The site on FlgB, a rod protein of the bacterial flagellar basal body, poses a problem of mixed chemistry. Its helices present leucines, isoleucines and valines alongside amides and charged groups, so a binder has to cover greasy surface without burying polar atoms that have no partner. The binder here is a 67-residue miniprotein with two helices joined by a loop.

Target sequence: MSILNDTLSIILTKQLDTCTLRQRVIANNIANFNTPGFKKSEVSFQQQLKKALDDSHVKQNNNLAELTPKIVQVKNTAMKADGNNVDIDQEMVNLATNTLLYRLATRVKSDKGNILSYVIKGGS

Starting binder: DRRREFKRKIYRQARKEVAEFAAIILVVADESMKRNGRSDEDKDRIERPIFDAVRDAMEDLKRVLDQ

This is the structural model for those sequences.
């Protein structure tokens, strides 16, 4: 019974936290699009989540609960003449995408009661 | 024009990332259903709200981008 509720709740909560952090990181990148030498940061989470789910060792919520989004500075992408690597059009795309992921996670979290009721009926 | 191309880029990237996250949610749901011995009938009831949420989110994005 509790495995779907615990696991899904953890993933949705982590996604929401990641989206909140990513919004701040994107805002900081945008604020520095003119700053000479500035290197943008990104938030990494979904690859870590996918790896954790592919791992046959993910049997309890503990491993998933310990996943954290990581802020990674990007140094190896195309740079402008001043060493700044912020592409403001791309950052705006990232912001819009992040907002949509937040809404999806919120929607699924709000529907979780219905999902859970179907899982609870019957048992092994 | 430049605004139109920007909107297409947003839609394309958003669709890809939303689909990737939804796939993760569905894998988790499917694994949990197997552990709890759920039938294929229960699978549709569990997964439908996820698919509906994805569809609605993408329709809302398109509506905002078309304004």
């Amino acid at each position: 019974m509790s495995i779907l509720n615990d696991t899904l709740s953890i993933i949705l909560t982590k996604q929401l936290d990641t989206c909140t952090l990513r919004q701040r990181v994107i805002a900081n990148n945008i604020a520095n699009f003119n700053t000479p030498g500035f290197k943008k940061s990104e938030v990494s989470f979904q690859q870590q989540l996918k790896k954790a789910l592919d791992d046959s060792h993910v049997k309890q919520n503990n491993n998933l609960a310990e996943l954290t989004p990581k802020i990674v500075q990007v140094k190896n992408t195309a740079m402008k003449a001043d060493g700044n690597n912020v592409d403001i059009d791309q950052e705006m795309v990232n912001l819009a995408t992040n907002t949509l992921l937040y809404r999806l996670a919120t929607r699924v979290k709000s529907d979780k009661g219905n999902i859970l009721s179907y899982v609870i009926k019957g048992g092994s | 024009d430049r605004r139109r191309e920007f909107k297409r880029k947003i839609y394309r990237q958003a669709r890809k990332e939303v689909a990737e996250f939804a796939a993760i949610i569905l894998v988790v749901a499917d694994e949990s259903m197997k552990r709890n011995g759920r039938s294929d009938e229960d699978k549709d009831r569990i997964e439908r709200p996820i698919f509906d949420a994805v569809r609605d989110a993408m329709e809302d994005l398109k509506r905002v981008l078309d304004q």

Every structure and every effect on binding below is computed by a predictive model, and none is measured. Each variant is made from the best design so far, called the reference, and compared with it. Mutations are always in the binder.

## Variant 1: Ser32Ile

Ser32, on helix 1, only grazes the target's Ile3 and Leu4. Isoleucine is predicted to be tolerated, with no advantage, so the reference stays. The new side chain does rest against Leu4, but this small hydrophobic contact apparently adds little.

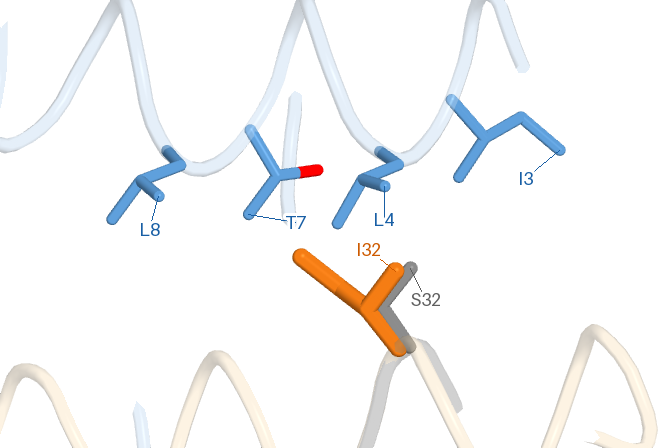
Ser32Ile, with the old side chain in gray, the new one in orange, and target Ile3, Leu4, Thr7 and Leu8 in blue. Throughout, dashed lines are the polar contacts of just the one model drawn; a bond that most other predictions lack is treated as absent in the text.

## Variant 2: Arg38His, Ile46Val, Asp60Ser

Arg38 in the loop lies against target Val119 and Ile120 and hydrogen-bonds to the Val119 backbone. On helix 2, Ile46 touches target Tyr118 and Val119, and Asp60 forms a salt bridge with target Arg103.

Predicted binding hardly changes, and the mutations are dropped. His38 and Ser60 keep only glancing contacts, Val46 shifts to target Ile115, and binder Phe6 loses target Met92. The lost polar interactions may be worth little because water competes for them.

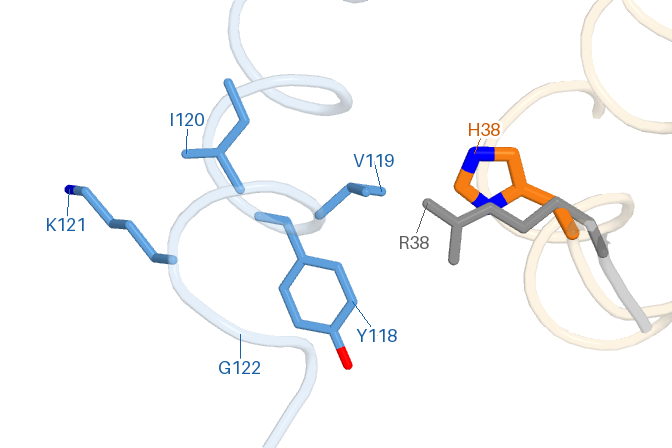
Arg38His beside target Tyr118, Val119 and Ile120.

## Variant 3: Arg45Val

Arg45, on helix 2, leans on target Tyr118. With valine the design is about as likely to bind, by the model, and arginine stays. Valine reaches the same ring, so this contact seems to need neither a long side chain nor a charge.

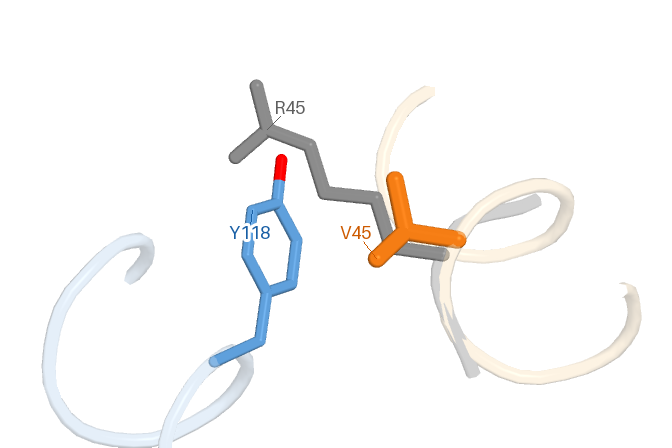
Arg45Val next to target Tyr118.

## Variant 4: Phe6Leu, Ala14His, Ser32Tyr

These all lie on helix 1, where Phe6 covers target Asp89, Met92 and Val93, Ala14 meets target Thr97, and Ser32 brushes target Ile3 and Leu4.

The result is a large predicted loss, and the variant is discarded. The model cannot place the binder reliably, leaving no new contacts to interpret. Putting rings in place of two small side chains could crowd the interface, but no single mutation can be blamed.

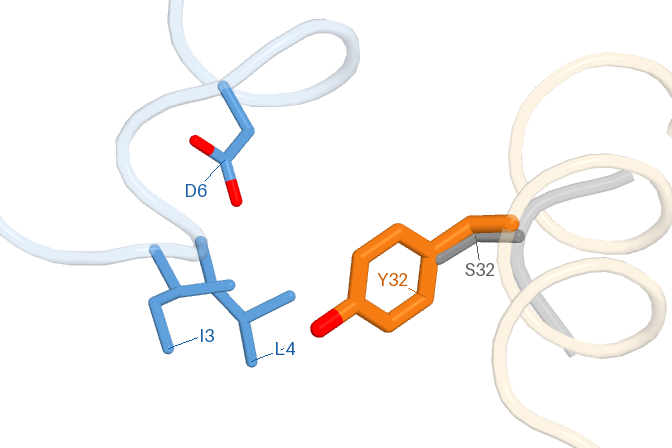
Ser32Tyr near target Ile3, Leu4 and Asp6.

## Variant 5: Phe21Ile

Phe21, in the middle of helix 1, contacts target Leu12, Gln15, Leu104 and Ala105, spanning segments far apart in sequence. Isoleucine is predicted to be severely damaging, so phenylalanine stays.

No dependable binding geometry emerges. Both residues are hydrophobic, which points to shape: the shorter, branched isoleucine probably cannot fill the space that the flat ring occupies.

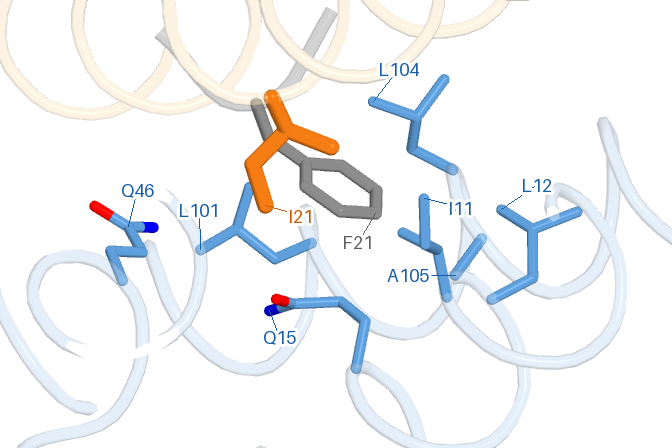
Phe21Ile among target Ile11, Leu12, Gln15, Leu104 and Ala105.

## Variant 6: Val28Ile, Pro49Tyr, Ile50Pro

Val28 on helix 1 sits against target Thr7, Ile11 and Leu53. On helix 2, Pro49 touches target Asp111 and Ile115, while Ile50 just reaches that same isoleucine.

This combination is predicted to weaken binding and is set aside. Its placement on the target is uncertain. The new proline is a plausible suspect, since it lacks the backbone NH used in helical hydrogen bonding, but its effect is not isolated.

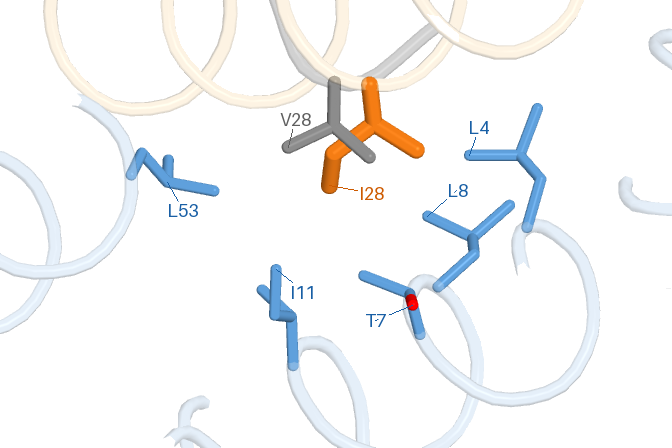
Val28Ile with target Thr7, Leu8, Ile11 and Leu53.

## Variant 7: Glu17Met

Glu17, on helix 1, lies against target Thr97. The methionine variant is expected to be a weaker binder, and glutamate is retained.

The contacts do not explain this: Met17 keeps Thr97 and adds target Leu101, and binder Gln13 gains a hydrogen bond to Thr97. A longer list of contacts need not mean a better design.

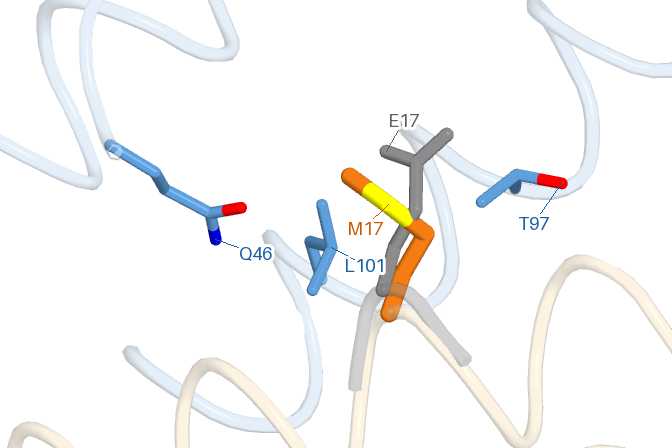
Glu17Met near target Gln46, Thr97 and Leu101.

## Variant 8: Ile25Leu

Ile25, on helix 1, only skims a hydrophobic patch made of target Leu8, Leu12 and Val108. Leucine gives a predicted gain, and this variant becomes the reference.

Leu25 settles against the whole patch. The two isomers have the same volume, so the likely benefit is fit: moving the branch one carbon outward puts the methyl groups where the target can meet them. Leucine's greater preference for helices may also help.

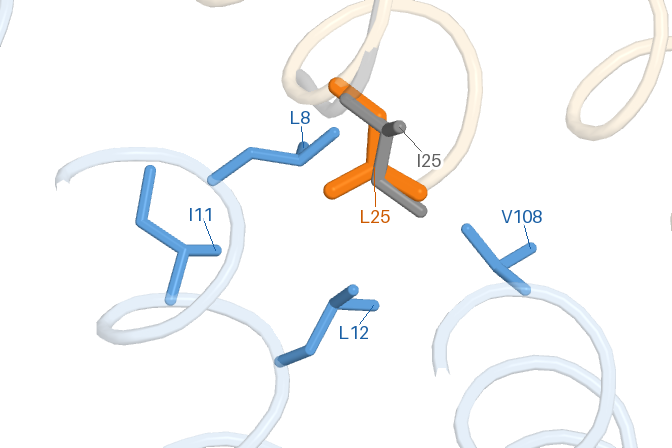
Ile25Leu facing target Leu8, Ile11, Leu12 and Val108.

## Variant 9: Glu17Asp, Ile24Ser, Val54Leu

On helix 1, Glu17 touches target Thr97, and Ile24 touches target Leu49 and Lys50. Val54 on helix 2 meets target Leu104. The variant is less likely to bind, by the model, and is not kept.

Asp17 and Leu54 retain their partners, but Ser24 loses Lys50, and binder Phe21 trades target Leu12 for Leu49 and Leu101. Less hydrophobic cover at position 24 or a shorter acid at 17 could each contribute.

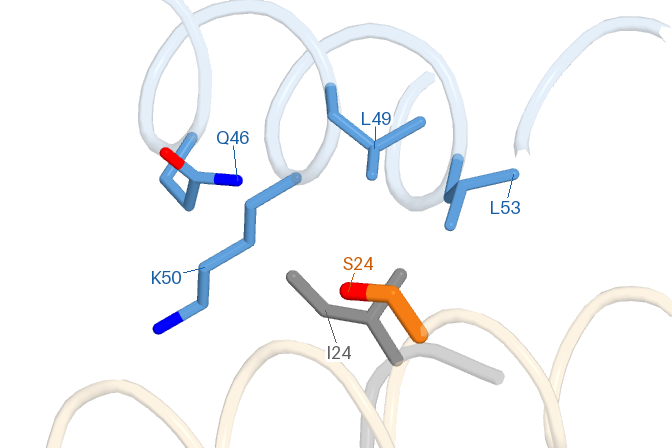
Ile24Ser beside target Gln46, Leu49, Lys50 and Leu53.

## Variant 10: Phe6Leu, Val28Phe, Val64Glu

Phe6 contacts target Asp89, Met92 and Val93, and Val28 contacts target Thr7, Ile11 and Leu53. Val64, near the end of helix 2, has no consistent partner. Together the mutations are predicted to strengthen binding, and all three enter the reference.

Leu6 keeps only Asp89, Phe28 extends to target Leu64, and Glu64 forms a salt bridge with target Arg103. Elsewhere, binder Glu20 pairs with target Lys50, binder Val27 meets target Leu53, and binder Leu25 loses target Val108. Added packing and charge pairing are both plausible causes. Phe6Leu, also present in variant 4, is evidently acceptable in this setting.

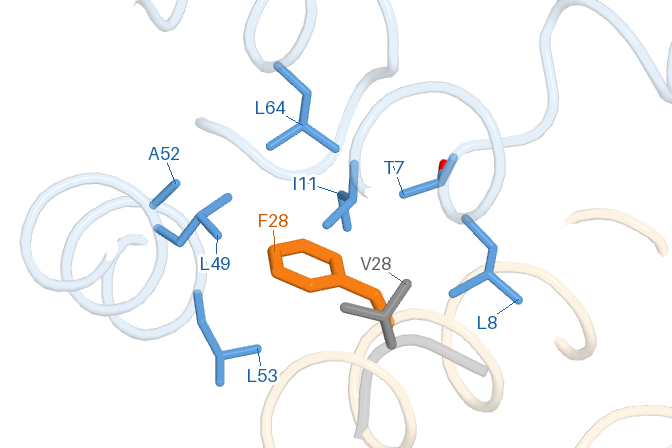
Val28Phe among target Thr7, Ile11, Leu53 and Leu64.

## Variant 11: Glu17Gly

Glu17 still rests on target Thr97, and glycine removes its side chain altogether. A predicted loss follows, so the reference is unchanged.

Gly17 is only faintly in touch with target Gln46 and Leu101. Binder Ile10 loses target Ala96, and the bridge from binder Glu20 to target Lys50 disappears. Glycine may loosen the helix, but since helix-friendly methionine also fares worse, something particular to glutamate seems to matter.

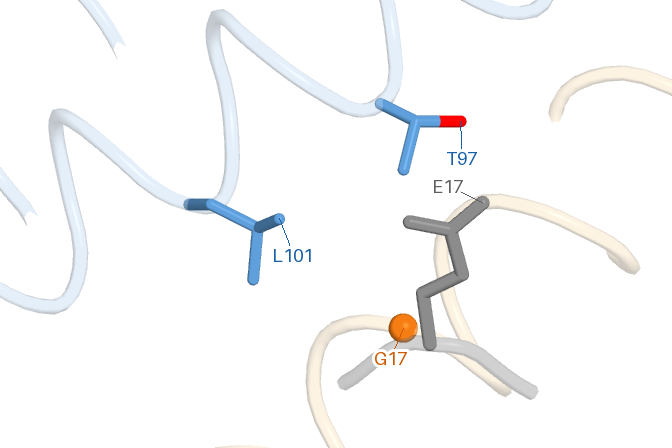
Glu17Gly next to target Thr97 and Leu101.

## Variant 12: Asp56Glu

Asp56, on helix 2, lies along target Arg107 and forms a salt bridge with it. Lengthening the acid brings no clear predicted gain or loss, and aspartate stays. Glu56 keeps the bridge with less packing, suggesting that the flexible arginine accommodates either length.

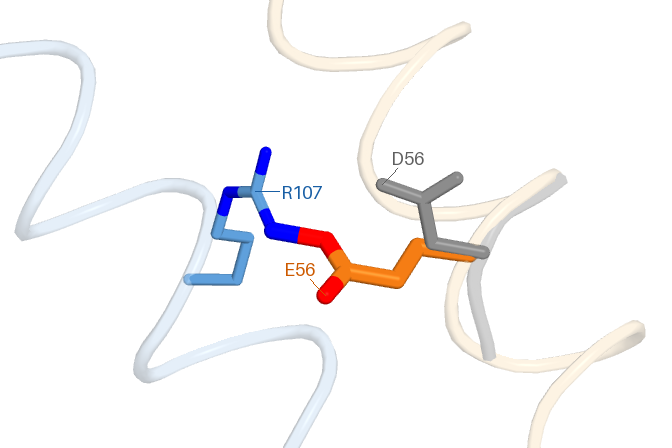
Asp56Glu opposite target Arg107.

## Variant 13: Phe28Ile

Phe28 touches target Thr7, Ile11, Leu53 and Leu64. Isoleucine is predicted to be tolerated without improving anything, so the reference keeps its ring.

Ile28 gives up target Leu64 and picks up Leu8, while binder Phe21 and Val27 lose target Ile11 and Leu53, respectively. Unlike position 21, this site seems to accept either hydrophobic shape, which also makes Ile28 a less likely culprit in variant 6.

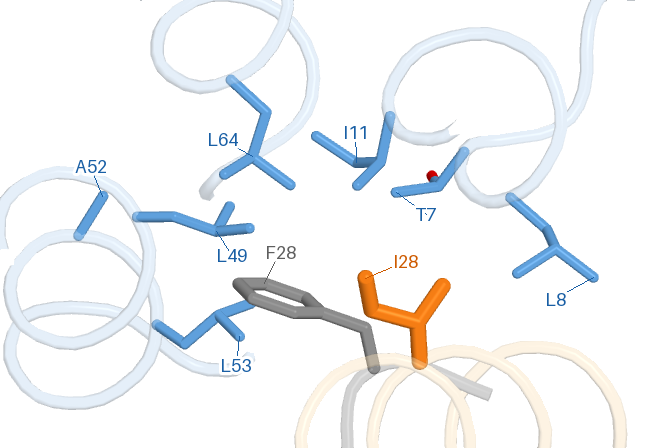
Phe28Ile with target Thr7, Leu8, Ile11, Leu53 and Leu64.

## Variant 14: Arg35Lys

Arg35, at the end of helix 1, touches target Lys59 and hydrogen-bonds to its backbone. The lysine variant is expected to bind about equally well and is not adopted. Lys35 has no lasting target contact, so that hydrogen bond probably contributes little.

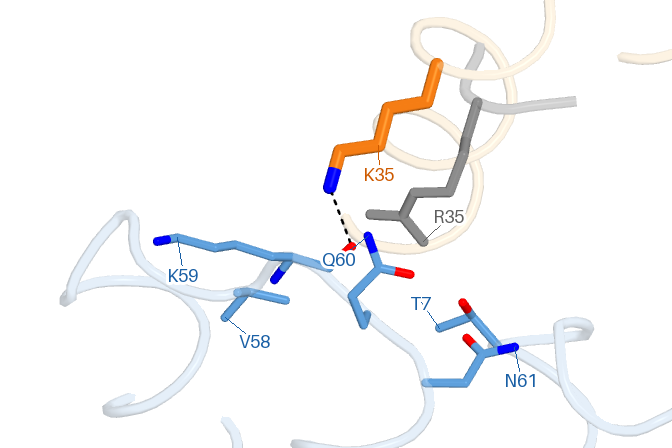
Arg35Lys near target Val58, Lys59 and Gln60.

## Variant 15: Ala57Ile

Ala57, on helix 2, offers just a methyl group to target Leu100. Isoleucine is predicted to be advantageous and is carried forward.

Ile57 contacts both Leu100 and target Arg103, although binder Val18 loses its contact with Leu100. The larger side chain probably fills spare room between the helices, where the aliphatic stem of an arginine can serve as packing surface.

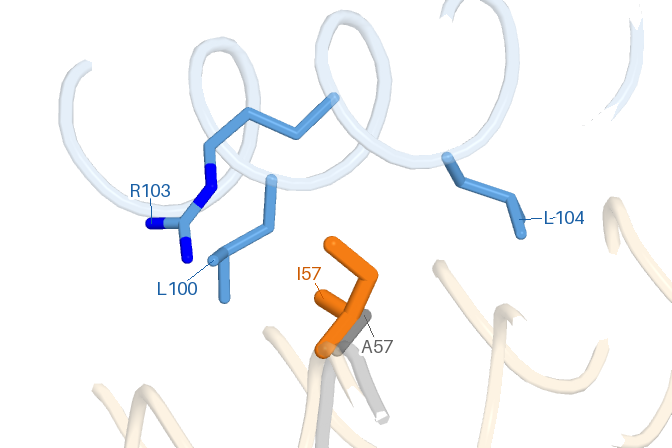
Ala57Ile facing target Leu100, Arg103 and Leu104.

## Variant 16: Lys9Arg, Ala14Val, Asp60Glu

On helix 1, Lys9 hydrogen-bonds to target Gln90 and touches Val93, while Ala14 scarcely reaches target Thr97 and Leu100. Asp60 on helix 2 has no stable partner in this reference. The variant is more likely to bind, by the model, and becomes the new reference.

Arg9 preserves the lysine's contacts, Val14 fits against Thr97 and Leu100, and Glu60 bridges to target Arg103. Binder Gln13 gains packing and a hydrogen bond with target Thr97, binder Glu17 adds target Leu101, and binder Val54 loses target Leu104. Extra reach at positions 14 and 60 is a reasonable explanation, though the credit cannot be divided.

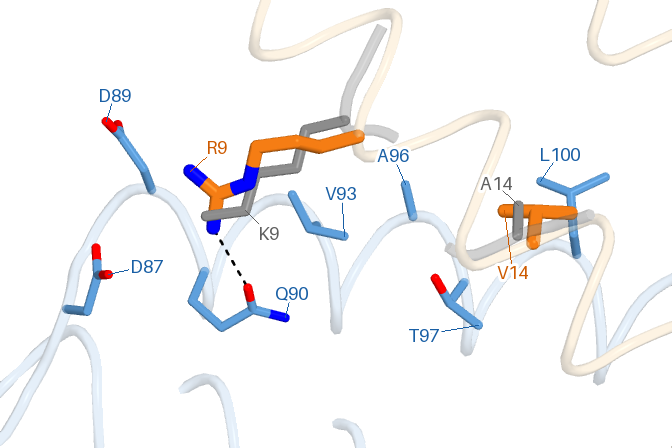
Lys9Arg and Ala14Val along target Gln90, Val93, Thr97 and Leu100.

## Variant 17: Ile10Met, Glu20Tyr, Pro49Ser

On helix 1, Ile10 covers target Val93 and Ala96, and Glu20 now only grazes target Gln46. Pro49 on helix 2 touches target Asp111. Predicted binding stays level, and none of the mutations is kept.

Met10 holds the same partners, Tyr20 lies against target Gln46 and Lys50, and Ser49 hydrogen-bonds to Asp111. Binder Arg9 gains a salt bridge to target Asp87, but binder Gln13 and Glu17 lose some packing, and Phe21 exchanges target Ile11 for Leu101. These changes may simply cancel.

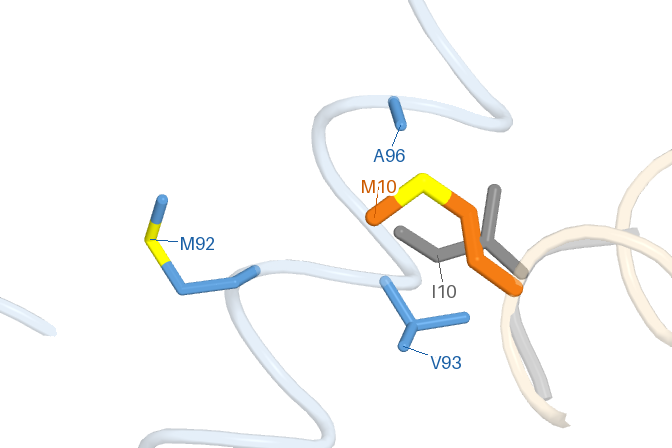
Ile10Met beside target Met92, Val93 and Ala96.

## Variant 18: Ser32Glu

In this reference, Ser32 touches target Leu4 and hydrogen-bonds to its backbone. Glutamate is predicted to be neutral, so serine remains. Glu32 loses both interactions and merely brushes target Thr7. As in variant 1, little seems to depend on how this position meets Leu4.

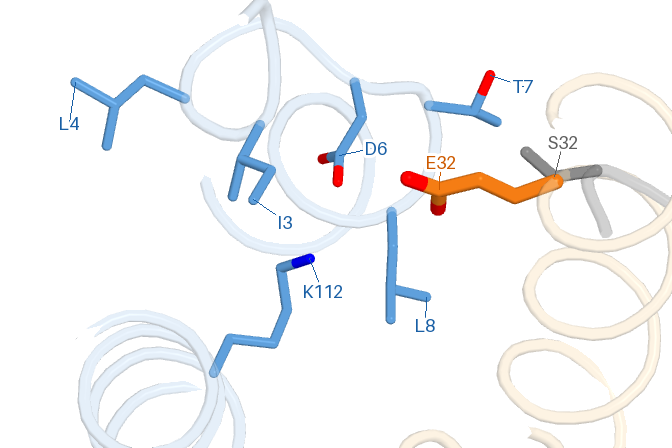
Ser32Glu near target Leu4, Asp6 and Thr7.

## Variant 19: Ile46Ala

Ile46, early in helix 2, now rests on target Leu4. Trimming it to alanine is predicted to be tolerated, with no gain, and the reference stands. Ala46 still reaches Leu4, so the extra bulk appears dispensable.

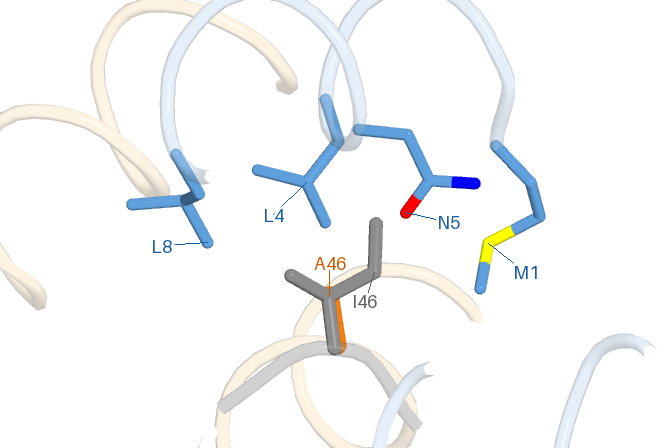
Ile46Ala with target Met1, Leu4, Asn5 and Leu8.

## The final design and what the predictions favor

The best design is variant 16, which is expected to be a much stronger binder than the start and has a confidently modelled interface. It carries Phe6Leu, Lys9Arg, Ala14Val, Ile25Leu, Val28Phe, Ala57Ile, Asp60Glu and Val64Glu.

Final binder: DRRRELKRRIYRQVRKEVAEFAAILLVFADESMKRNGRSDEDKDRIERPIFDAVRDIMEELKRELDQ

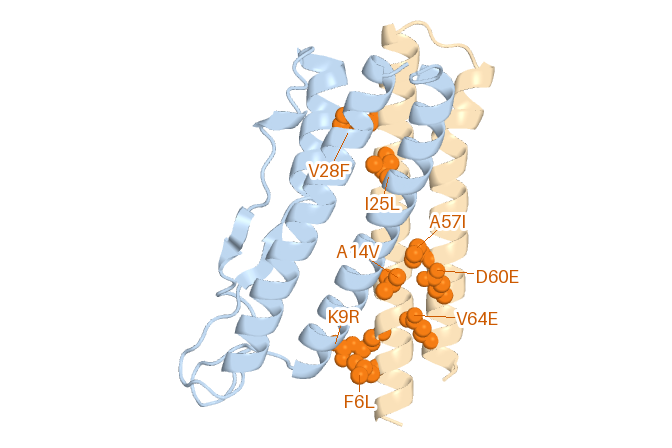
The final complex, with the target in pale blue, the binder in pale orange and the mutated side chains as orange spheres.

The predictions favor a closely fitted hydrophobic face on helix 1. Binder position 21 does best with its aromatic ring and position 25 with leucine, together covering target Leu8, Ile11 and Leu12. Position 28 takes phenylalanine or isoleucine, with Ile24 nearby on target Leu49. Around target Leu100, the model prefers isoleucine to alanine at binder position 57, while Val14 is supported only as part of a combination.

Around this core, the favored design matches polar groups. Binder Arg9 and Gln13 supply hydrogen bonds to the target stretch of Gln90, Asn94 and Thr97, and glutamate is the best residue tried at 17. On helix 2, either acid at 56 pairs with target Arg107, and glutamates at 60 and 64 pair with target Arg103, although neither of those is tested alone.

The substitutions at binder positions 32, 35, 38, 45 and 46 bring no predicted gain. The changes to avoid are replacing the Phe21 ring with a shorter branched side chain and swapping Glu17 for methionine or glycine. On the weaker evidence of combined mutations, the predictions also argue against a new proline within helix 2, a small polar residue at 24, and rings at both 14 and 32.